# Shaping a minibinder against a bacterial glutathione peroxidase

Our target is a bacterial glutathione peroxidase: MPTVYDFSAKSLAGEDISLQRFENQVLLIVNTASACGFTPQYKGLQELYADLSPRGFAVLGFPCNQFGAQEPGDAKQIAEFCETKYAVTFPMFAKIDVNGSNAHPLYEHLKREKSSLLGPSIKWNFTKFLVDRSGKVVARHAPTARPEGLRKEIEALL

We start from this 68-residue minibinder: DLKEDIKKIVKKLRKILKNFNKLMKDYSEIMDEYGLGSPENEEVEEIEEAFEYMFYINSKIWKFLKKQ

A model of the two together, with the target as the first chain:
Amino acid sequence: MPTVYDFSAKSLAGEDISLQRFENQVLLIVNTASACGFTPQYKGLQELYADLSPRGFAVLGFPCNQFGAQEPGDAKQIAEFCETKYAVTFPMFAKIDVNGSNAHPLYEHLKREKSSLLGPSIKWNFTKFLVDRSGKVVARHAPTARPEGLRKEIEALL
Amino acid sequence: DLKEDIKKIVKKLRKILKNFNKLMKDYSEIMDEYGLGSPENEEVEEIEEAFEYMFYINSKIWKFLKKQ
């Protein structure tokens, strides 16, 4: 049975990263954007990561331009934005599609494992998937879910 | 003509997306100020359910607009 560890994605620097690298960590996987009304959630995501990473937690950020064209920049612009505006230190990946025929295989897996109220497709920026230490997708959270609001659920998986 | 009338609709749909982005920002700021979470507040739950539909609707609007 597939887990998130069966997939790879390019980092913002262009390196192919096997998600098996994150084995035995709880993961919060988020499709992101730099010009969204929810872009300030980067602050809460970074705070969760800074606090919980010593206990085996990571945030995986996947920039995506499919919702209102709110992530138009290239990898260098995205990296600069994340670093300078929000001091992001959690793993960020190259921009991907999350819906449609060119959706990244990881997101096809995530959507198959956890659906939303209105079906499996990703509905907007900052949709969140929670993954346990074995690589199993255990939850999906709507963009309105604040990162700090997920802390207790994440800690229960640590 | 029809072409001009469609341009007027496209302009209004772009404004709807812009206003949706502002609503998301306002909602995020409000929730951060009060520390409120779904599901322990009925009105917040109703608002967040409405957001689910708005995300869906606005994704459809955007698909149309990027063809324009």
């Amino acid at each position: 049975m597939p887990t998130v560890y069966d997939f790879s994605a390019k980092s913002l620097a262009g390196e192919d990263i096997s998600l098996q690298r994150f084995e035995n960590q709880v993961l919060l996987i988020v499709n992101t954007a730099s010009a969204c009304g929810f872009t300030p959630q980067y602050k809460g995501l970074q705070e969760l990561y800074a606090d919980l990473s010593p206990r085996g937690f990571a945030v995986l950020g996947f920039p995506c331009n499919q919702f209102g064209a709110q992530e138009p920049g290239d990898a260098k612009q995205i990296a600069e934005f994340c670093e300078t505006k929000y001091a992001v230190t959690f793993p960020m990946f190259a921009k991907i599609d999350v819906n449609g025929s060119n959706a990244h295989p990881l997101y096809e897996h995530l959507k198959r494992e956890k659906s939303s109220l209105l079906g499996p497709s990703i509905k907007w920026n900052f949709t969140k998937f929670l993954v346990d230490r074995s690589g199993k997708v255990v939850a999906r959270h709507a963009p309105t879910a604040r990162p700090e609001g997920l802390r207790k659920e994440i800690e229960a998986l640590l | 003509d029809l072409k001009e009338d469609i341009k007027k609709i496209v302009k209004k749909l772009r404004k709807i997306l812009k206003n949706f982005n502002k609503l998301m920002k306002d909602y995020s700021e409000i929730m951060d100020e009060y520390g409120l979470g779904s599901p322990e507040n009925e009105e917040v739950e109703e608002i967040e359910e409405a957001f689910e539909y708005m995300f869906y609707i606005n994704s459809k609007i955007w698909k149309f607009l990027k063809k324009q």

The site is made mostly of loops. Binder helix 1 lies along target Cys36, Gly37 and Phe38, while helix 2 meets target Leu117, Leu118, Lys123 and Thr144 and reaches Phe67. Both helices touch target Trp124, and the loop joining them faces target Arg146.

Every structure here is computed, and every verdict on binding comes from a prediction, with nothing measured. Each trial mutates the current lead, which at first is the starting design.

## The two helix faces

Trial 1 puts lysine in place of Glu4, which has no steady target contact, and glutamine in place of Met24, which rests on target Cys36, Gly37, Phe38 and Trp124. The design ranks worse. Lys4 stays out of the interface. Gln24 hydrogen-bonds to the backbone of target Gly37 but lets go of Cys36 and Trp124, and nearby packing loosens. Perhaps glutamine fits poorly here, though we can't exclude an indirect effect of the lysine.

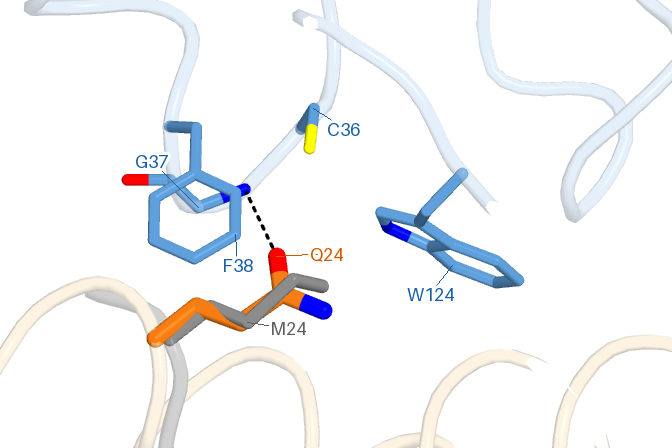
Glutamine in place of Met24 beside target Cys36, Gly37, Phe38 and Trp124, with the old side chain gray, the new one orange and target residues blue. These views use one predicted model apiece and draw its polar contacts as dashes; the text goes by what most predictions agree on, which may be fewer bonds.

Trial 2 tries isoleucine in place of Phe20, which lies against target Trp124, and glutamate in place of Tyr53, which covers target Leu117 and Leu118. The predicted loss is large, and the binder can no longer be placed reliably. Losing an aromatic partner for the tryptophan could be responsible, as could putting a charge against the leucines.

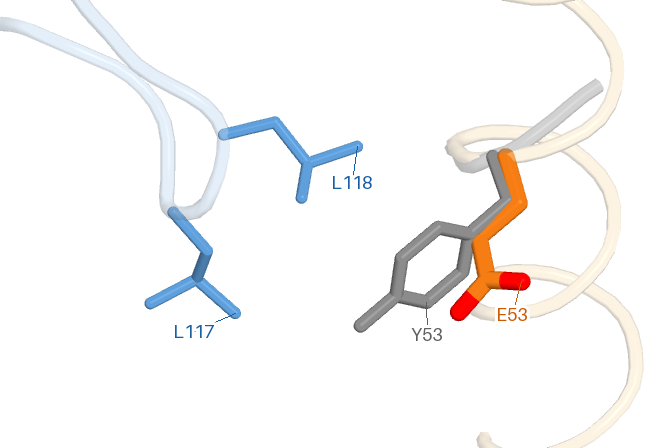
Glutamate in place of Tyr53, with target Leu117 and Leu118.

In trial 3 we have methionine in place of Lys25, which touches target Gly37, and aspartate in place of Glu52, which grazes target Leu117, Leu118 and Ala142. This scores below the current lead. Met25 keeps the glycine contact and Asp52 remains peripheral, so neither explains much. Elsewhere, binder Asp32 comes close to target Glu148, a possible repulsion.

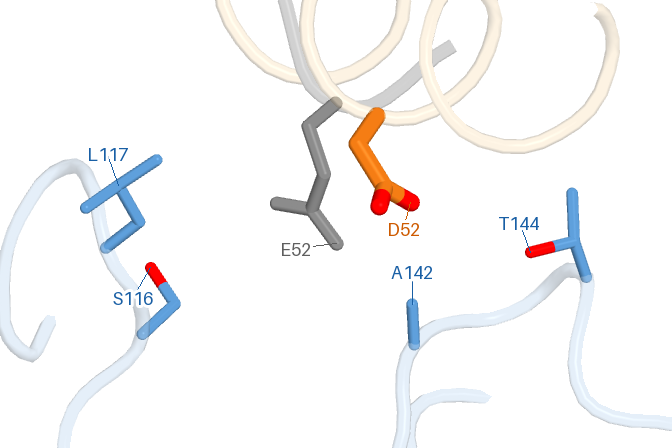
Aspartate in place of Glu52, near target Ser116, Leu117, Ala142 and Thr144.

Trial 4 brings aspartate in place of Glu49, which has no regular partner, and glutamate in place of Ser59, which sits against target Trp124. It is predicted to bind far worse. Asp49 finds no partner either, Glu59 only brushes the tryptophan, and binder Phe20 loses its contact with that ring. A long, charged side chain may be hard to accommodate there.

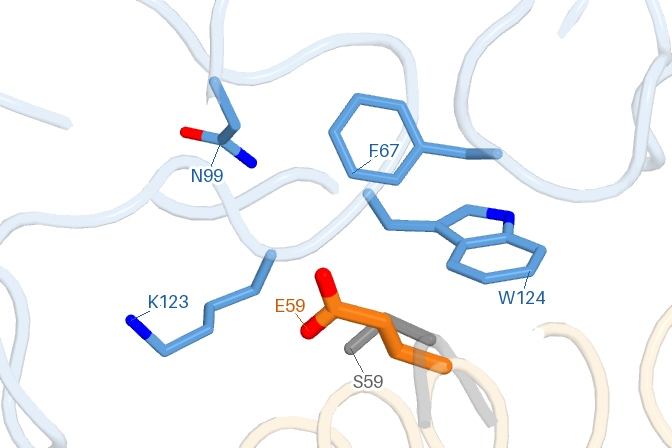
Glutamate in place of Ser59, with target Phe67, Asn99, Lys123 and Trp124.

## The connecting loop and the helices beside it

For trial 5, take threonine in place of Met31, which skims target Arg146, and aspartate in place of the binder's loop residue Gly37, which has no steady contact. We get a predicted gain, and both mutations enter the current lead. Thr31 is as marginal as the methionine was, but Asp37 lies against Arg146 and forms a salt bridge with it. That charge pairing is the likelier explanation, although the mutations are not tested apart.

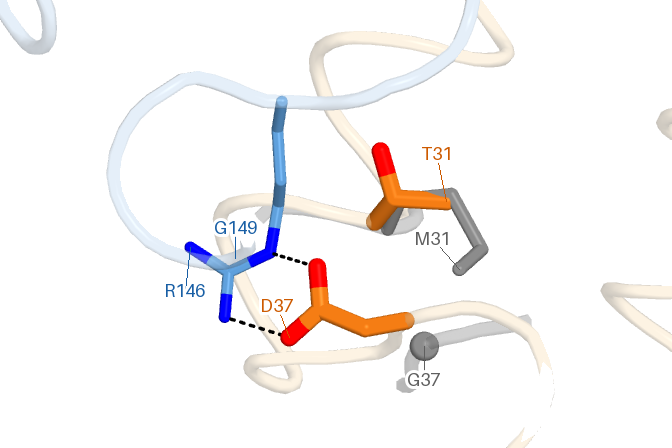
Aspartate in place of binder Gly37 and threonine in place of Met31, with target Arg146 and Gly149.

Trial 6 uses serine in place of Met24, the residue on target Cys36, Gly37, Phe38 and Trp124, and glutamate in place of Trp62. That tryptophan covers target Phe67, Gly68 and Ala69 and hydrogen-bonds to the backbone of Gln66. The design ranks far worse, with no dependable binding arrangement. Both side chains shrink, and glutamate can supply neither the broad ring nor its hydrogen-bond donor, which may be the greater cost.

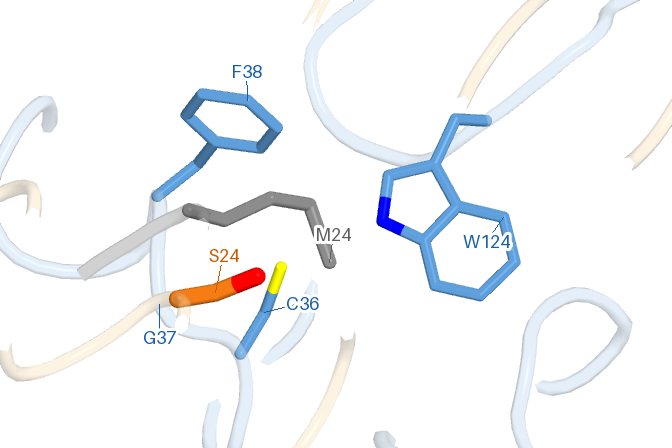
Serine in place of Met24, with target Cys36, Gly37, Phe38 and Trp124.

Trial 7 places methionine in place of Phe51, which leans on target Thr144, and leucine in place of Glu52, which lightly touches the loops around target Leu117 and Ala142. The result is a predicted loss. Met51 still reaches Thr144 and Leu52 settles on Ala142. On helix 1, however, Phe20 leaves target Trp124 and Asn21 loses a hydrogen bond to the backbone of target Ala35. Repacking one helix may have shifted the other.

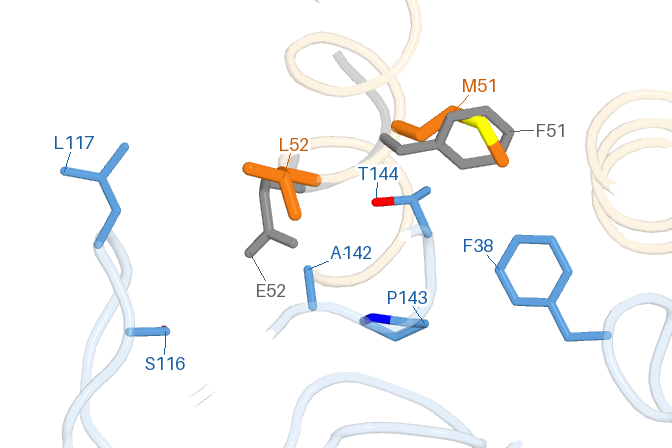
Leucine in place of Glu52 and methionine in place of Phe51, with target Phe38, Ser116, Leu117, Ala142, Pro143 and Thr144.

Trial 8 has asparagine in place of Met24, again the residue spanning target Cys36 to Phe38 and Trp124, and aspartate in place of Tyr56, which lies on target Leu118 and Lys123. This one scores above the current lead and replaces it. Asn24 touches only target Gly37 and Phe38. Asp56 keeps both of the tyrosine's partners and adds a salt bridge to Lys123, plausibly the source of the gain. So methionine is dispensable at position 24, but we can't say whether asparagine helps or is merely tolerated.

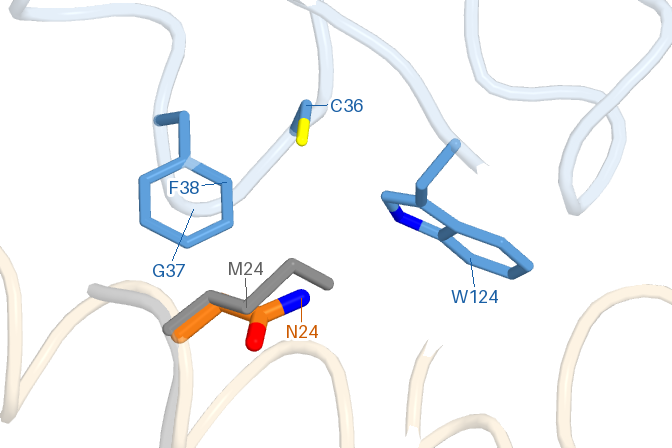
Asparagine in place of Met24, with target Cys36, Gly37, Phe38 and Trp124.

## The central patch and its rim

Trial 9 tests leucine in place of Asp32, which pairs with target Arg146 while sitting near Glu148, and threonine in place of Phe55, which nestles among target Phe38, Lys123, Trp124, Pro143 and Thr144. The design scores far below the current lead, and the model finds no convincing placement. Threonine probably leaves much of that central space empty, while leucine cannot make the salt bridge. Either could outweigh relief from the nearby negative charge.

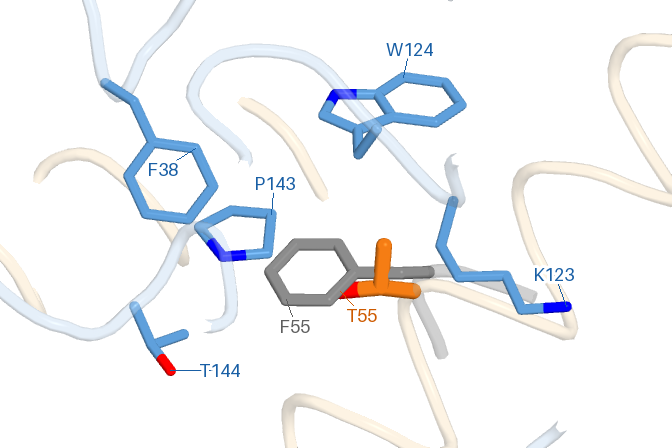
Threonine in place of Phe55, with target Phe38, Lys123, Trp124, Pro143 and Thr144.

Trial 10 combines glutamate in place of Asp37, a salt-bridge partner of target Arg146, with lysine in place of Ser59, now against target Phe67 and Trp124. Here we see a large predicted loss. Glu37 preserves the bridge and reaches target Gly149. Lys59 hydrogen-bonds to target Ser121 and the backbone of Ile122, but brings its positive charge near Lys123, and binder Trp62 loses its hold on target Gln66 and Phe67. With long side chains of either charge appearing in poor designs, I suspect position 59 has little room.

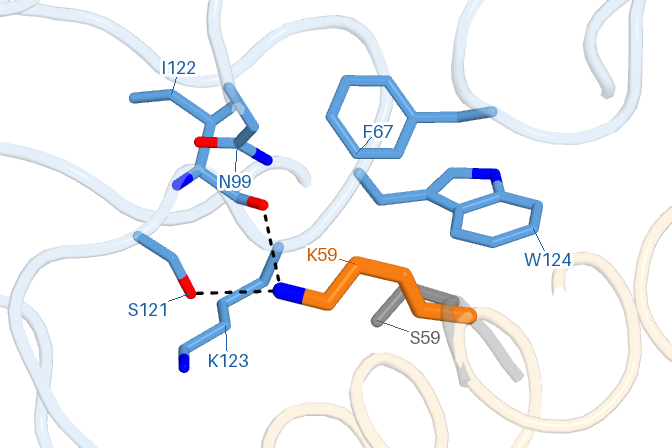
Lysine in place of Ser59, with target Phe67, Asn99, Ser121, Ile122, Lys123 and Trp124.

Trial 11 introduces tyrosine in place of Ser28, which touches target Phe38, and aspartate in place of Glu48, which rests on target Thr144. The pair is predicted to be helpful, and we carry both forward. Tyr28 spreads across target Phe38, Pro40, Gln41 and Arg146, and binder Gly35 regains a backbone hydrogen bond to that arginine. Asp48 hardly reaches Thr144. The likely benefit is the ring covering surface that serine could not reach.

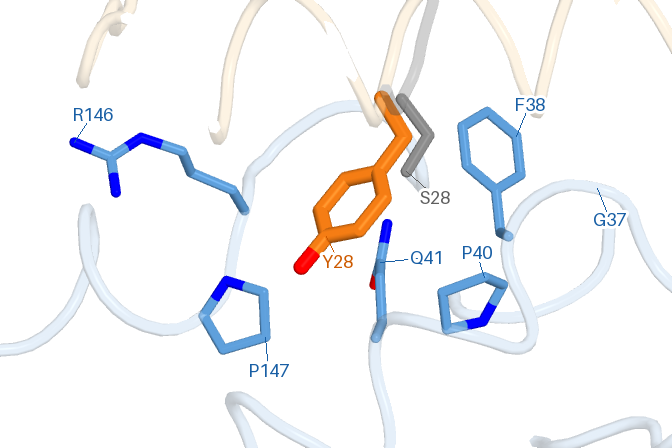
Tyrosine in place of Ser28, with target Gly37, Phe38, Pro40, Gln41, Arg146 and Pro147.

## Around target Trp124, Thr144 and Arg146

In trial 12, it is tyrosine in place of Phe20, against target Trp124, and leucine in place of Phe51, against target Thr144. These modest substitutions rank far worse. Each new residue keeps its predecessor's partner and nothing changes elsewhere, so the contacts don't explain the drop.

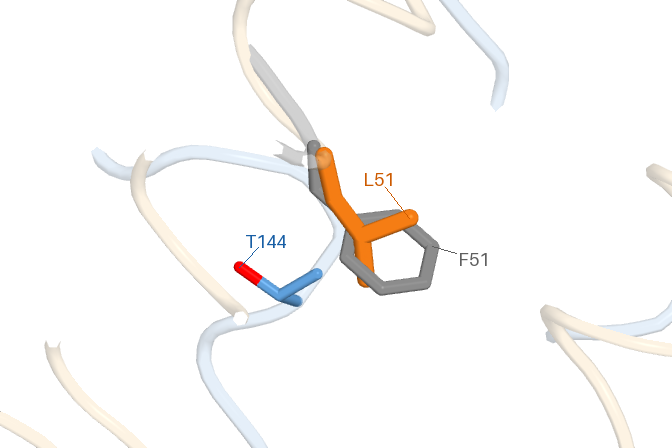
Leucine in place of Phe51, beside target Thr144.

Trial 13 takes isoleucine in place of Phe51, on target Thr144, and glutamate in place of Asp56, which touches target Leu118 and pairs with Lys123. The design is predicted to bind much worse. Ile51 still meets Thr144. Glu56 keeps the salt bridge but loses the close packing, while binder Phe55 slips off target Thr144 and Ser59 off Trp124. The longer acid may fit less snugly. Alternatively, position 51 may need its ring, since methionine, leucine and isoleucine all appear in losing pairs.

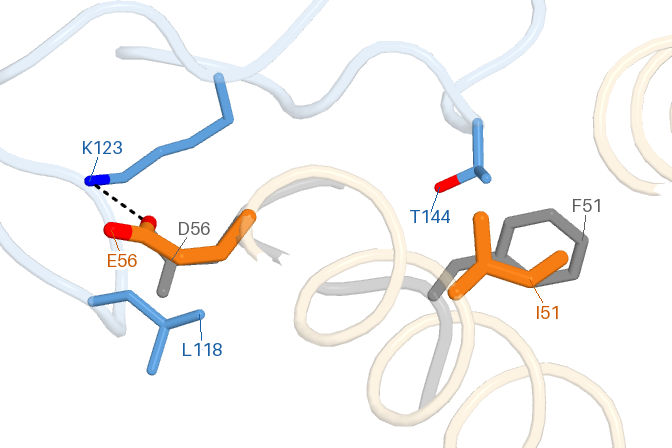
Glutamate in place of Asp56 and isoleucine in place of Phe51, with target Leu118, Lys123 and Thr144.

Trial 14 offers alanine in place of Gly35, whose backbone hydrogen-bonds to target Arg146, and glutamine in place of Glu49, which grazes target Leu117. The pair is predicted to be harmless, ranking about level, and the current lead stays. Ala35 loses the hydrogen bond and Gln49 has no steady contact. Binder Tyr28 and Asp37 pack less on the arginine while Thr31 moves in, suggesting that this edge tolerates some rearrangement.

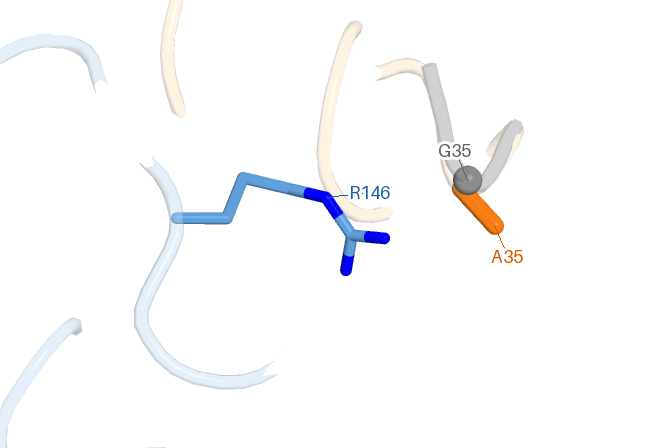
Alanine in place of binder Gly35, beside target Arg146.

Trial 15 sets tryptophan in place of Thr31, at the fringe of target Arg146, and aspartate in place of Gly35, the arginine's backbone partner. It scores far below the current lead. Trp31 does lie on the arginine, but Asp35 makes no steady contact and binder Asp37 loses its packing there. Since the design with Ala35 holds level, the lost hydrogen bond alone seems insufficient. Crowding by the ring, or another acid in the loop, may be the trouble.

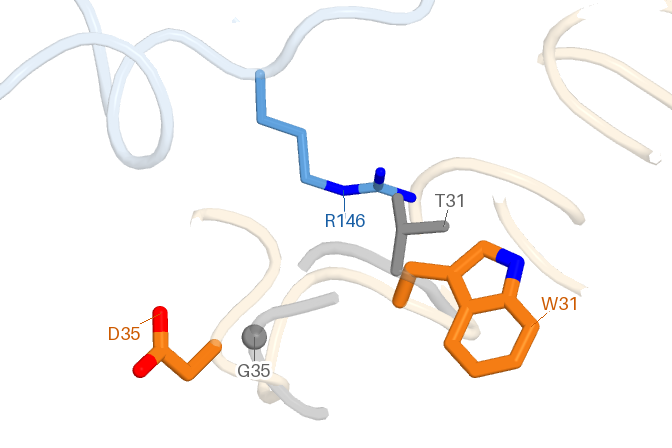
Tryptophan in place of Thr31 and aspartate in place of binder Gly35, beside target Arg146.

Trial 16 puts glutamine in place of Asn21, which touches target Cys36 and hydrogen-bonds to Gln70 and the backbone of Gly37. With it comes tryptophan in place of Phe55, in the patch around target Phe38 and Trp124. The predicted loss is large. Trp55 keeps the same partners, but Gln21 retains only Gln70. Binder Phe20 leaves target Trp124, and Asn24 and Lys25 leave target Gly37. Either larger side chain could be pushing helix 1 away.

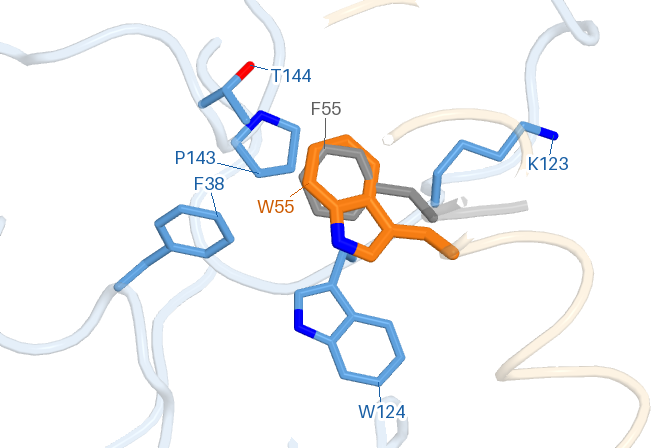
Tryptophan in place of Phe55, with target Phe38, Lys123, Trp124, Pro143 and Thr144.

## The whole interface

The best design comes from trial 11. It carries Asn24, Tyr28, Thr31, Asp37, Asp48 and Asp56, ranks far better than the start, and has a confidently modelled interface.

Its sequence is: DLKEDIKKIVKKLRKILKNFNKLNKDYYEITDEYGLDSPENEEVEEIDEAFEYMFDINSKIWKFLKKQ

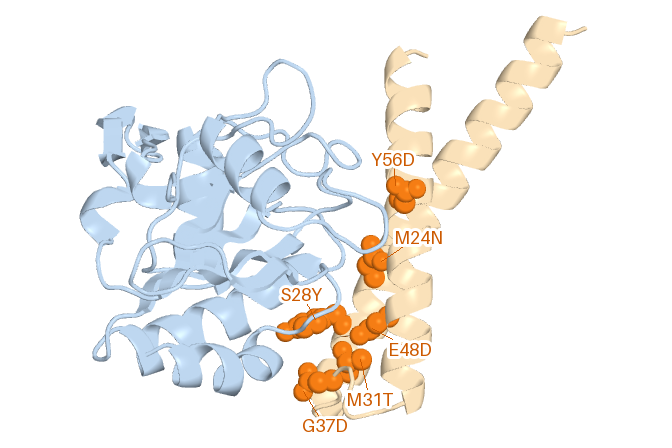
The final complex, with the target pale blue, the binder pale orange and side chains that differ from the start as orange spheres.

So what does this target want? Remembering that mutations always come in pairs, the predictions favor aromatic packing flanked by short acids. On the binder, that means Phe55 in the central patch, Phe20 on target Trp124, Phe51 on Thr144, Tyr53 over the leucines, Trp62 along the Phe67 loop, and Tyr28 across Phe38 and Pro40. Binder Asp32 and Asp37 pair with target Arg146, and Asp56 with Lys123. Compact polar side chains suit the close approaches: Asn21 beside target Gly37, and Ser59 beside Trp124.

The predictions discourage replacing those rings, even with similar residues, lengthening Asn21 or the acids at 37 and 56, putting a long charged residue at 59, or combining bulk at 31 with an acid at 35. A new contact appears to help only when the surrounding interface can keep its fit.